Designing a minibinder against bacterial acylphosphatase

The target is a bacterial acylphosphatase, a small enzyme that hydrolyses acyl phosphates.

Target sequence: MVLFRAHVLVSGRVQGVFFRESTRRCAEALGLSGFVRNLPDGRVEALFSGEEGAVHRALDFVRRGPPGAQVTDVHVDLNPPRADADEGSTEFRIQSAPHC

Starting minibinder, 88 residues: MSVREELRFYAEIMERFAESEEDFEPEDREDLVRALKNIYRIFRERVRDGRVIDLARRLRRVLENEDYDYEEARRLLREIVRELRRRL

Co-folded model of the target and the binder:
Amino acid sequence: MVLFRAHVLVSGRVQGVFFRESTRRCAEALGLSGFVRNLPDGRVEALFSGEEGAVHRALDFVRRGPPGAQVTDVHVDLNPPRADADEGSTEFRIQSAPHC
Amino acid sequence: MSVREELRFYAEIMERFAESEEDFEPEDREDLVRALKNIYRIFRERVRDGRVIDLARRLRRVLENEDYDYEEARRLLREIVRELRRRL
Repeated sequence: MVLFRAHVLVSGRVQGVFFRESTRRCAEALGLSGFVRNLPDGRVEALFSGEEGAVHRALDFVRRGPPGAQVTDVHVDLNPPRADADEGSTEFRIQSAPHC
Repeated sequence: MSVREELRFYAEIMERFAESEEDFEPEDREDLVRALKNIYRIFRERVRDGRVIDLARRLRRVLENEDYDYEEARRLLREIVRELRRRL
């Protein structure tokens, strides 16, 4: 049984609108694992892992964004090389922004 | 998205934070601060409501303090959610 994964970079007015919290709730409701975080350049980064249909529904969510967000672009990389897929986590978590 | 819908969303999310039994992560506090700045702007410009403005300013000050007072933040979150919902 192979998990479907999507790595996502969301551009626009996407920080400071509860994008991370809304994404976590969406992923948890869909049974997905992964993470979401703010990037120093103003984008939001996420990784969704789980059932293919659920991953696609999460992608639909991030393309819309929560109320107050203005999503201008979503870059999607399906089934990327394993960065954190082998950690064994079944949770979806908010990660800290990477230091620059 | 209407201003009313945006405020309803903020109230929903802030209530979840107020009822959380875990400390707020730094990035969550940043999101809350930005939402409070938006609430402050909306109420100063459109509704002219001193109560919500005062609560937003006070809660923002608490969230920005290095000696973050979690219990006071939760109390003020509950107050501002109540006041927002009273007006929606």

The site considered here includes the target loops Gln15 to Phe18 and Gly65 to Gly68, the helix residues Arg20, Glu21, Ser22, Arg24, Arg25 and Arg64, and the strand residue Asn38. All structures and binding outcomes below are computed, not measured. Each trial makes replacements in the incumbent, the best design so far, which at first is the starting design.

1. Is the M1V/F9Y variant a poorer binder than the incumbent? Prediction: No, about equivalent, and it is not kept. Valine shortens the binder's first residue, and tyrosine adds a hydroxyl to the ring at position 9 in helix 1. Neither design can be placed reliably on the target, so their contacts cannot be compared.

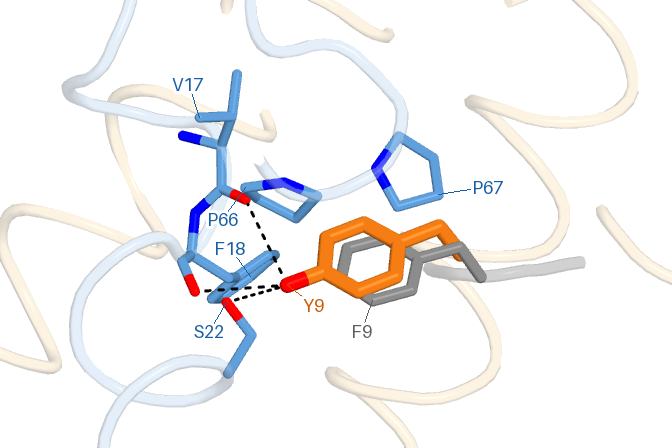
F9Y, with the old side chain gray, the new one orange, and target Val17, Phe18, Ser22, Pro66 and Pro67 blue. The close-ups each come from a single predicted structure, whose polar contacts are dashed; the text counts only contacts that most of the models share.

2. How should D31P/L32I rank against the incumbent in binding? Prediction: Below it. Helix 2 trades an acid for proline and a leucine for a beta-branched residue. Both changes tend to destabilize helices, a possible cause, though neither design has a dependable pose.

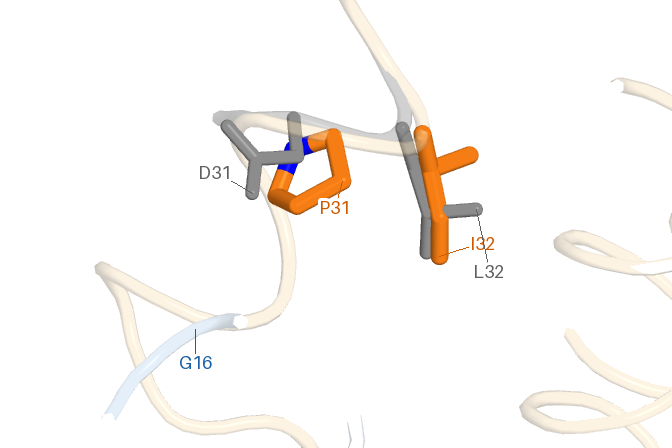
D31P/L32I with target Gly16, the old binder overlaid on the new pose.

3. Where does E27Q/D31I land relative to the incumbent? Prediction: Below it. Helix 2 gives up negative charge for an amide and a hydrophobic side chain. With placement still uncertain, no contact explains the loss.

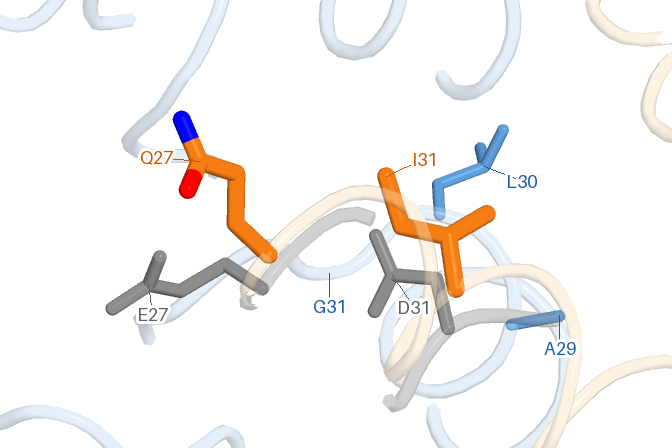
E27Q/D31I with target Ala29, Leu30 and Gly31, the old binder overlaid on the new pose.

4. Is R16F/E25G likely to strengthen binding? Prediction: No, it is probably neutral, and the incumbent stays. An aromatic ring replaces a positive charge in helix 1, and flexible glycine replaces an acid in the following loop. The binder still finds no definite position.

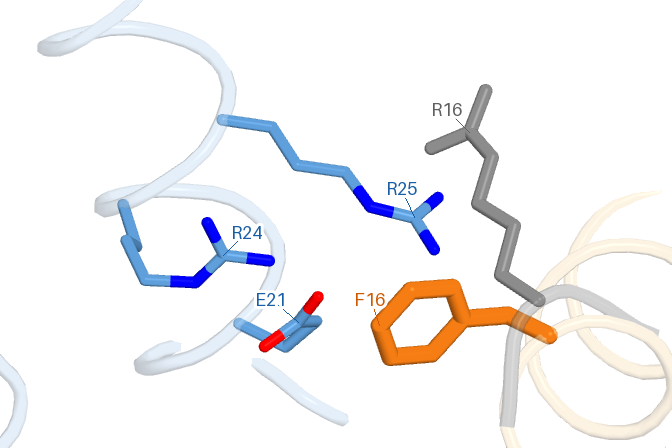
R16F with target Glu21, Arg24 and Arg25.

5. Is E27D/L32K/R34G likely to gain or lose affinity? Prediction: Likely to lose it. In helix 2, an acid shortens, a hydrophobic residue becomes charged, and an arginine gives way to glycine. The poses are too uncertain to show which change matters.

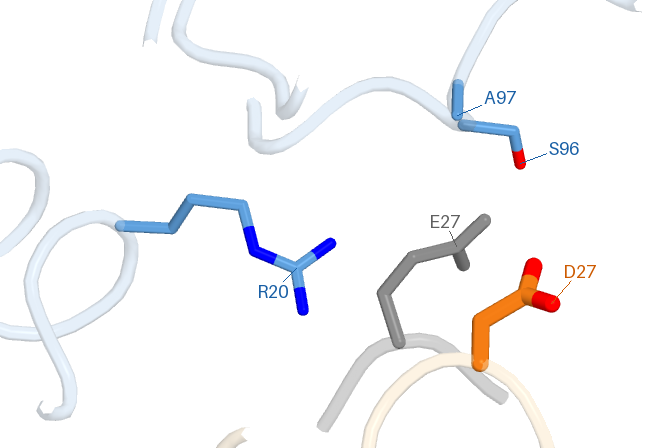
E27D with target Arg20, Ser96 and Ala97.

6. Is F9L/R16P bad news for binding? Prediction: Yes, it is. Helix 1 loses an aromatic ring and acquires a proline, which cannot donate a backbone hydrogen bond. A disrupted helix is plausible, but there are no trustworthy contacts to consult.

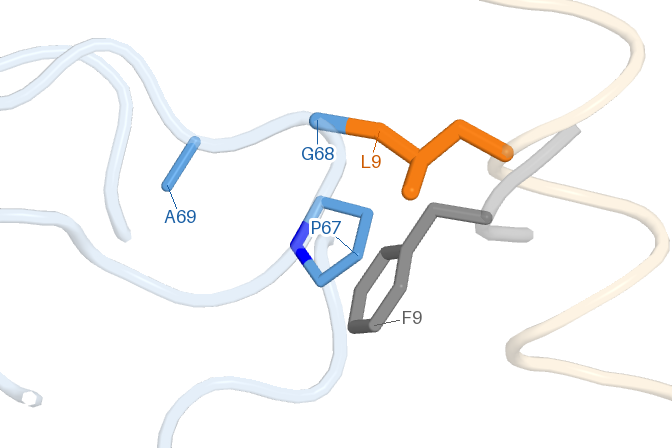
F9L with target Pro67, Gly68 and Ala69, the old binder overlaid on the new pose.

7. Is E6R/Y10F/R16A a poorer binder than the incumbent? Prediction: No, about equivalent, and it is not kept. This helix 1 variant does adopt a definite pose. Binder Phe10 rests on target Phe18, and binder Ala16 grazes target Arg25. Binder Arg6 lies against target Gly68 but also near target Arg13, where repulsion may offset any gain.

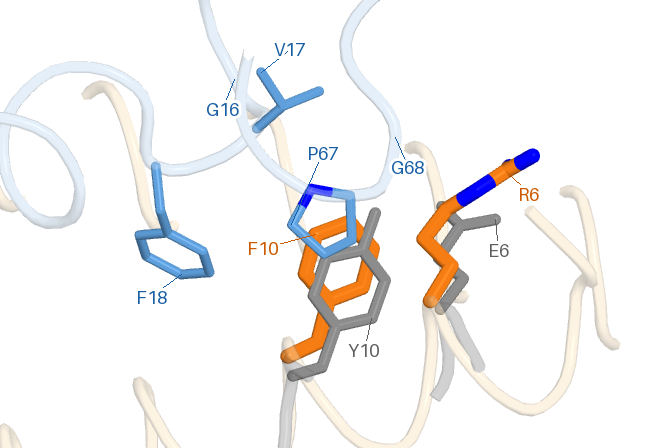
E6R/Y10F with target Gly16, Val17, Phe18, Pro67 and Gly68.

8. How should I13M/E30N rank against the incumbent in binding? Prediction: Above it, and both replacements carry forward. Unlike the starting design, the variant has a well-defined pose, with Met13 of binder helix 1 against target Phe18 and Glu21. Flexible, unbranched methionine may fit there better than isoleucine. Asn30 in binder helix 2 makes no lasting contact, although removing a charge could contribute.

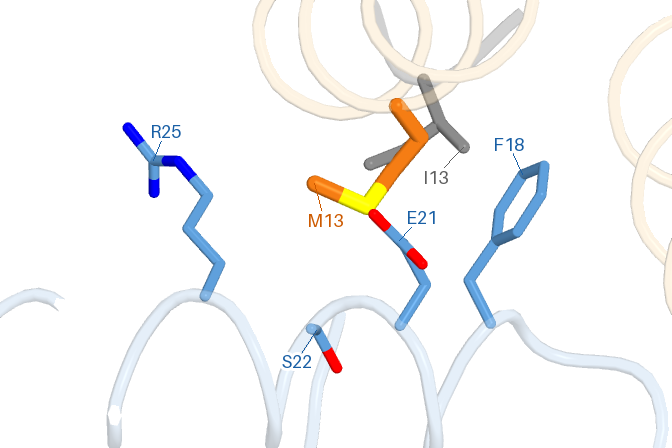
I13M with target Phe18, Glu21, Ser22 and Arg25.

9. Where does E6M/D31N land relative to the incumbent? Prediction: Far below it. Binder Glu6 has no consistent partner in the incumbent, whereas binder Asp31 lies against target Gly16 and Phe18 and forms a salt bridge with target Arg20. The variant has no reliable pose. Asparagine keeps roughly the shape of aspartate without its charge, making D31N the likelier cause.

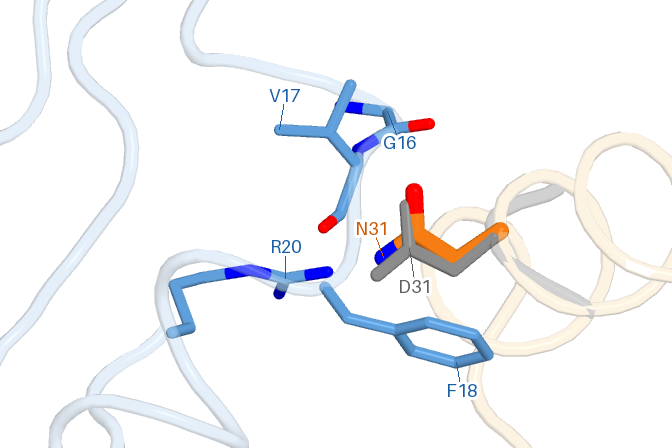
D31N overlaid on the earlier design's pose, with target Gly16, Val17, Phe18 and Arg20.

10. Is Y10R/E27Q likely to strengthen binding? Prediction: No, it is probably neutral, and the incumbent stays. Binder Tyr10 touches target Phe18, a contact that arginine does not keep. At binder position 27, glutamine forfeits the salt bridge to target Arg20 but stays against it, adding a backbone hydrogen bond there, plus packing and a hydrogen bond with target Asn38. Gains and losses may cancel.

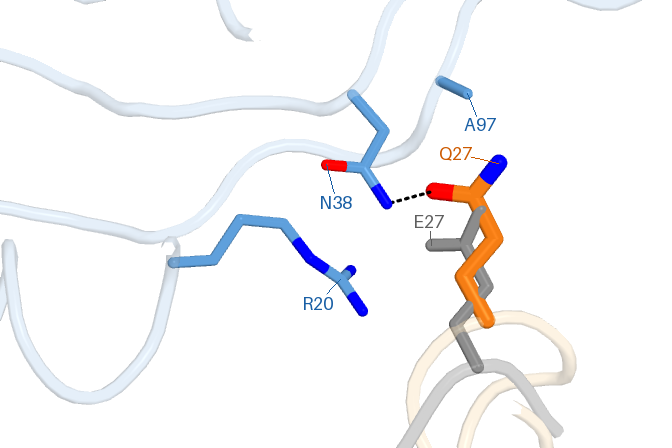
E27Q with target Arg20, Asn38 and Ala97.

11. Is M13Y/L32W likely to gain or lose affinity? Prediction: Likely to lose a great deal. Binder Met13 and Leu32 meet target Phe18 from different helices. With bulky aromatics at both positions the pose becomes uncertain, suggesting that space around that ring is limited.

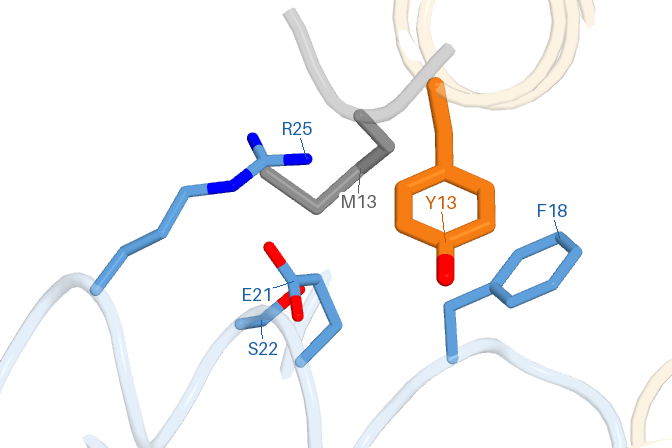
M13Y with target Phe18, Glu21, Ser22 and Arg25.

12. Is R16Y/D28Y bad news for binding? Prediction: Yes, it is. In the incumbent, binder Arg16 forms a salt bridge with target Glu21, though close to the like charges of target Arg24 and Arg25. Binder Asp28 in helix 2 pairs with target Arg20. Tyrosine can make neither salt bridge, which may be why the variant lacks a clear placement.

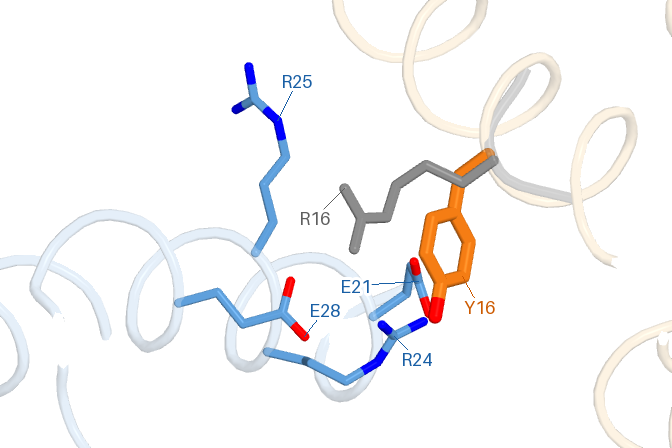
R16Y overlaid on the earlier design's pose, with target Glu21, Arg24, Arg25 and Glu28.

13. Is M13Y/E27Y a poorer binder than the incumbent? Prediction: Yes, much poorer. Tyrosines replace the methionine on target Phe18 and the glutamate paired with target Arg20, and no dependable pose remains. Trial 10 tolerates a neutral residue at binder position 27, so bulk seems likelier than charge as the cause. M13Y also appears in trial 11 but is not isolated in either.

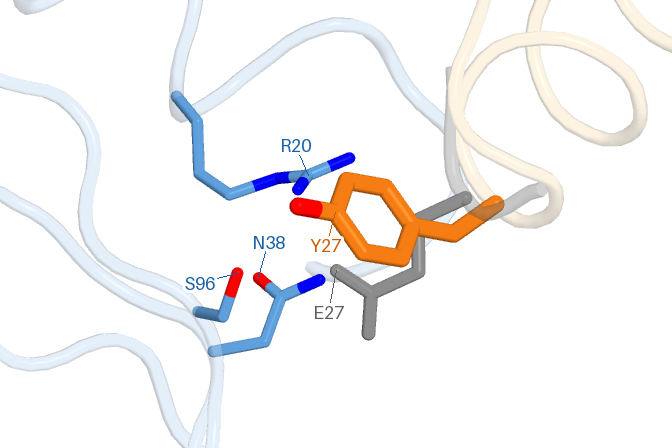
E27Y overlaid on the earlier design's pose, with target Arg20, Asn38 and Ser96.

14. How should R16Y/D31I/L32W rank against the incumbent in binding? Prediction: Far below it. The binder loses the charges that pair Arg16 with target Glu21 and Asp31 with target Arg20, while tryptophan may crowd target Phe18 where leucine fits. The pose becomes uncertain, and any of the replacements could be responsible.

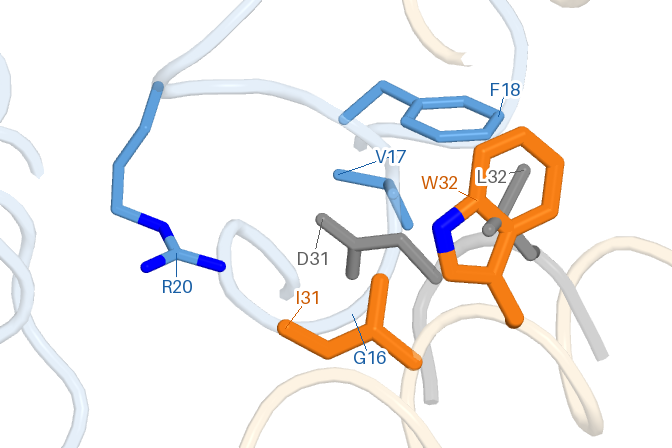
D31I/L32W overlaid on the earlier design's pose, with target Gly16, Val17, Phe18 and Arg20.

15. Where does E12Y/R16W land relative to the incumbent? Prediction: Below it. In binder helix 1, Glu12 forms a salt bridge with target Arg25, and Arg16 with target Glu21. Exchanging both for large aromatics leaves the placement unresolved, perhaps because they suit this charged patch poorly.

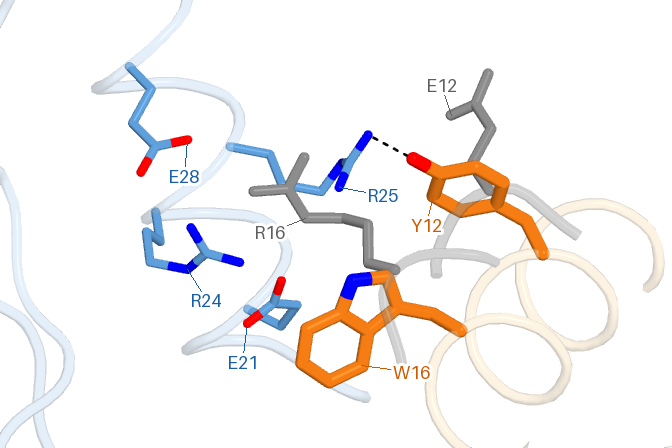
E12Y/R16W with target Glu21, Arg24, Arg25 and Glu28.

16. Is M1P/R16F likely to strengthen binding? Prediction: Yes, likely, and both replacements carry forward. Binder Pro1 rests on target Pro67, as methionine does. Binder Phe16 stays against target Glu21, giving up the salt bridge but removing a positive charge near target Arg24 and Arg25. Reduced repulsion may help, but cannot be the whole explanation: the tyrosine and tryptophan variants rank lower, and trials 4 and 7 are neutral. Shape and the other replacements probably matter too.

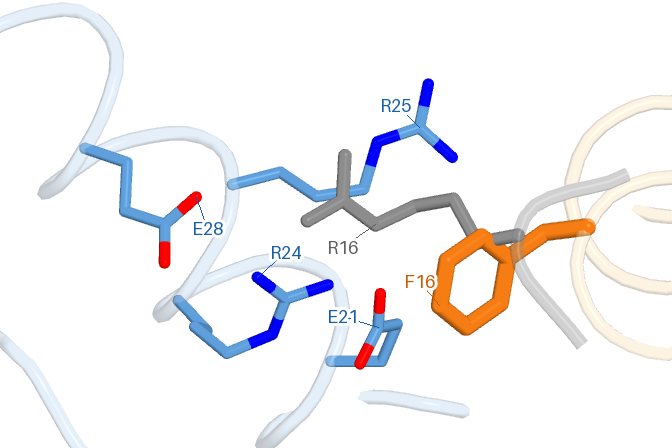
R16F with target Glu21, Arg24, Arg25 and Glu28.

17. Is P1Y/E12D likely to gain or lose affinity? Prediction: Likely to gain, and it becomes the incumbent. Where binder Pro1 meets only target Pro67, tyrosine spreads over target Arg64, Pro66 and Pro67 and hydrogen-bonds to target Arg64 and the Gly65 backbone. Either acid at binder position 12 only brushes target Arg25, so the tyrosine is the likelier contributor. Binder Arg34 now comes close to the like charge of target Arg13.

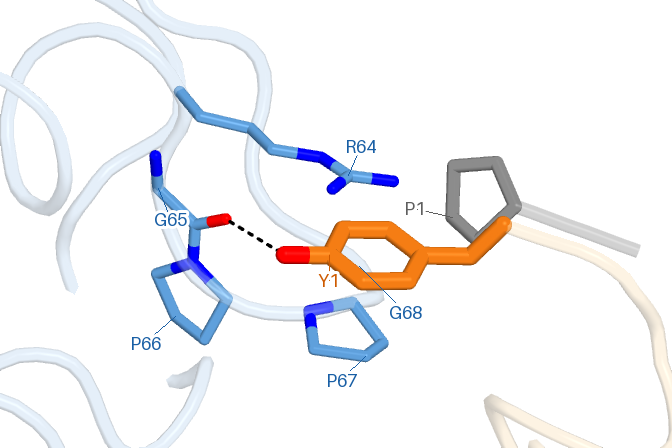
P1Y with target Arg64, Gly65, Pro66, Pro67 and Gly68.

18. Is F9I/E27D bad news for binding? Prediction: Yes, very bad news. Binder Phe9 spans target Phe18, Ser22, Pro66 and Pro67, of which isoleucine reaches only Pro67. Binder Asp27 still touches target Arg20 and hydrogen-bonds to target Asn38, but lacks glutamate's salt bridge and backbone hydrogen bond to that arginine. Elsewhere, binder Tyr1 loses its hydrogen bond to target Arg64, while binder Met13 gains contact with target Ser22. Losing the ring that links the target loops is a plausible cause, though either replacement could contribute.

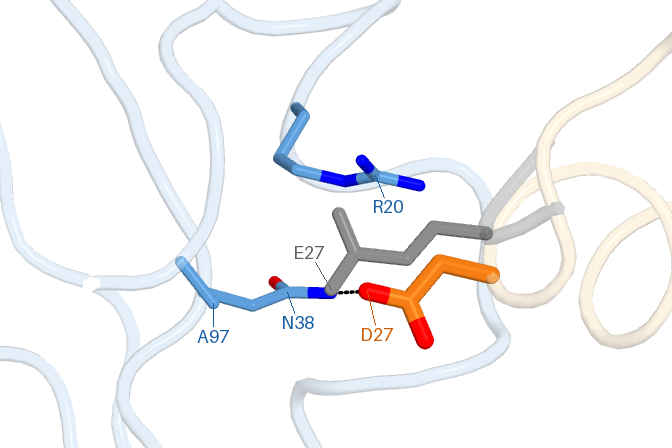
E27D with target Arg20, Asn38 and Ala97.

19. Is E27D/R34G/I53V a poorer binder than the incumbent? Prediction: No, a much better one, and all three replacements are kept. Binder Asp27 loses the salt bridge to target Arg20 but retains the backbone hydrogen bond to it and the hydrogen bond to target Asn38. Binder Gly34 only skims target Gly16, where arginine packs, and removes the charge near target Arg13. Binder Asp31 gains a hydrogen bond to the target Phe18 backbone, while position 53 in binder helix 3 has no steady contact before or after. Less repulsion and closer seating may explain the gain. The result also casts suspicion on F9I in trial 18 and L32K in trial 5, though the latter has a different background.

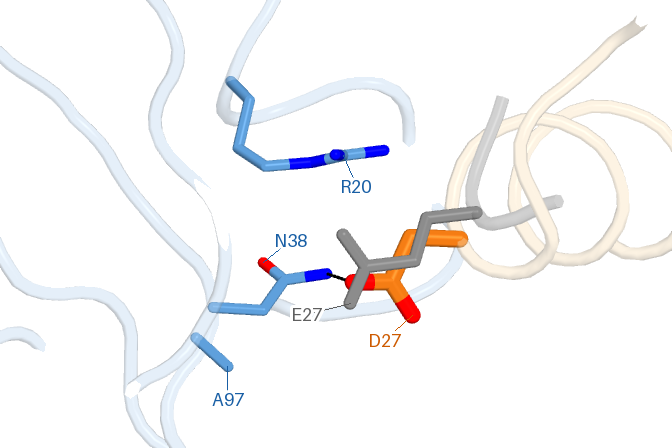
E27D with target Arg20, Asn38 and Ala97.

The best design overall comes from trial 19 and is predicted to bind far better than the start, with a confidently modelled interface. It carries M1Y/E12D/I13M/R16F/E27D/E30N/R34G/I53V.

Final sequence: YSVREELRFYADMMEFFAESEEDFEPDDRNDLVGALKNIYRIFRERVRDGRVVDLARRLRRVLENEDYDYEEARRLLREIVRELRRRL

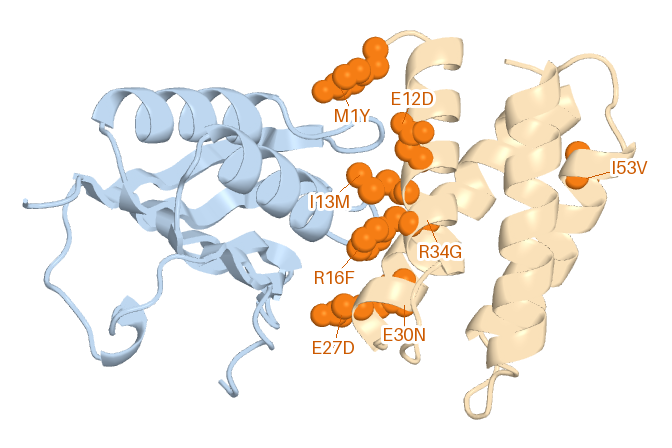
The final complex, with the target pale blue, the binder pale orange, and side chains that differ from the start as orange spheres.

The predictions favor a close hydrophobic fit around target Phe18, supplied by binder Phe9, Met13, Phe17, Leu32 and Ala35. An aromatic ring appears to suit position 9, and aliphatic side chains positions 13 and 32. Binder Tyr1 and Phe9 cover target Pro66 and Pro67, with binder Glu6 also touching the latter, and binder Phe16 rests on target Glu21.

They also favor acids in binder helix 2. Asp28 and Asp31 form salt bridges with target Arg20, and Asp31 also hydrogen-bonds to the backbone of target Gly16, Val17 and Phe18. Binder position 27 seems to need a modest polar side chain that reaches target Asn38 more than it needs a salt bridge.

Because every trial combines replacements, these preferences are inferences. On that basis, the predictions favor avoiding bulky aromatics at binder positions 13 and 32, loss of the ring at 9 or the acids at 28 and 31, positive charge at 16 and 34 beside the target's arginines, and proline within the binding helices.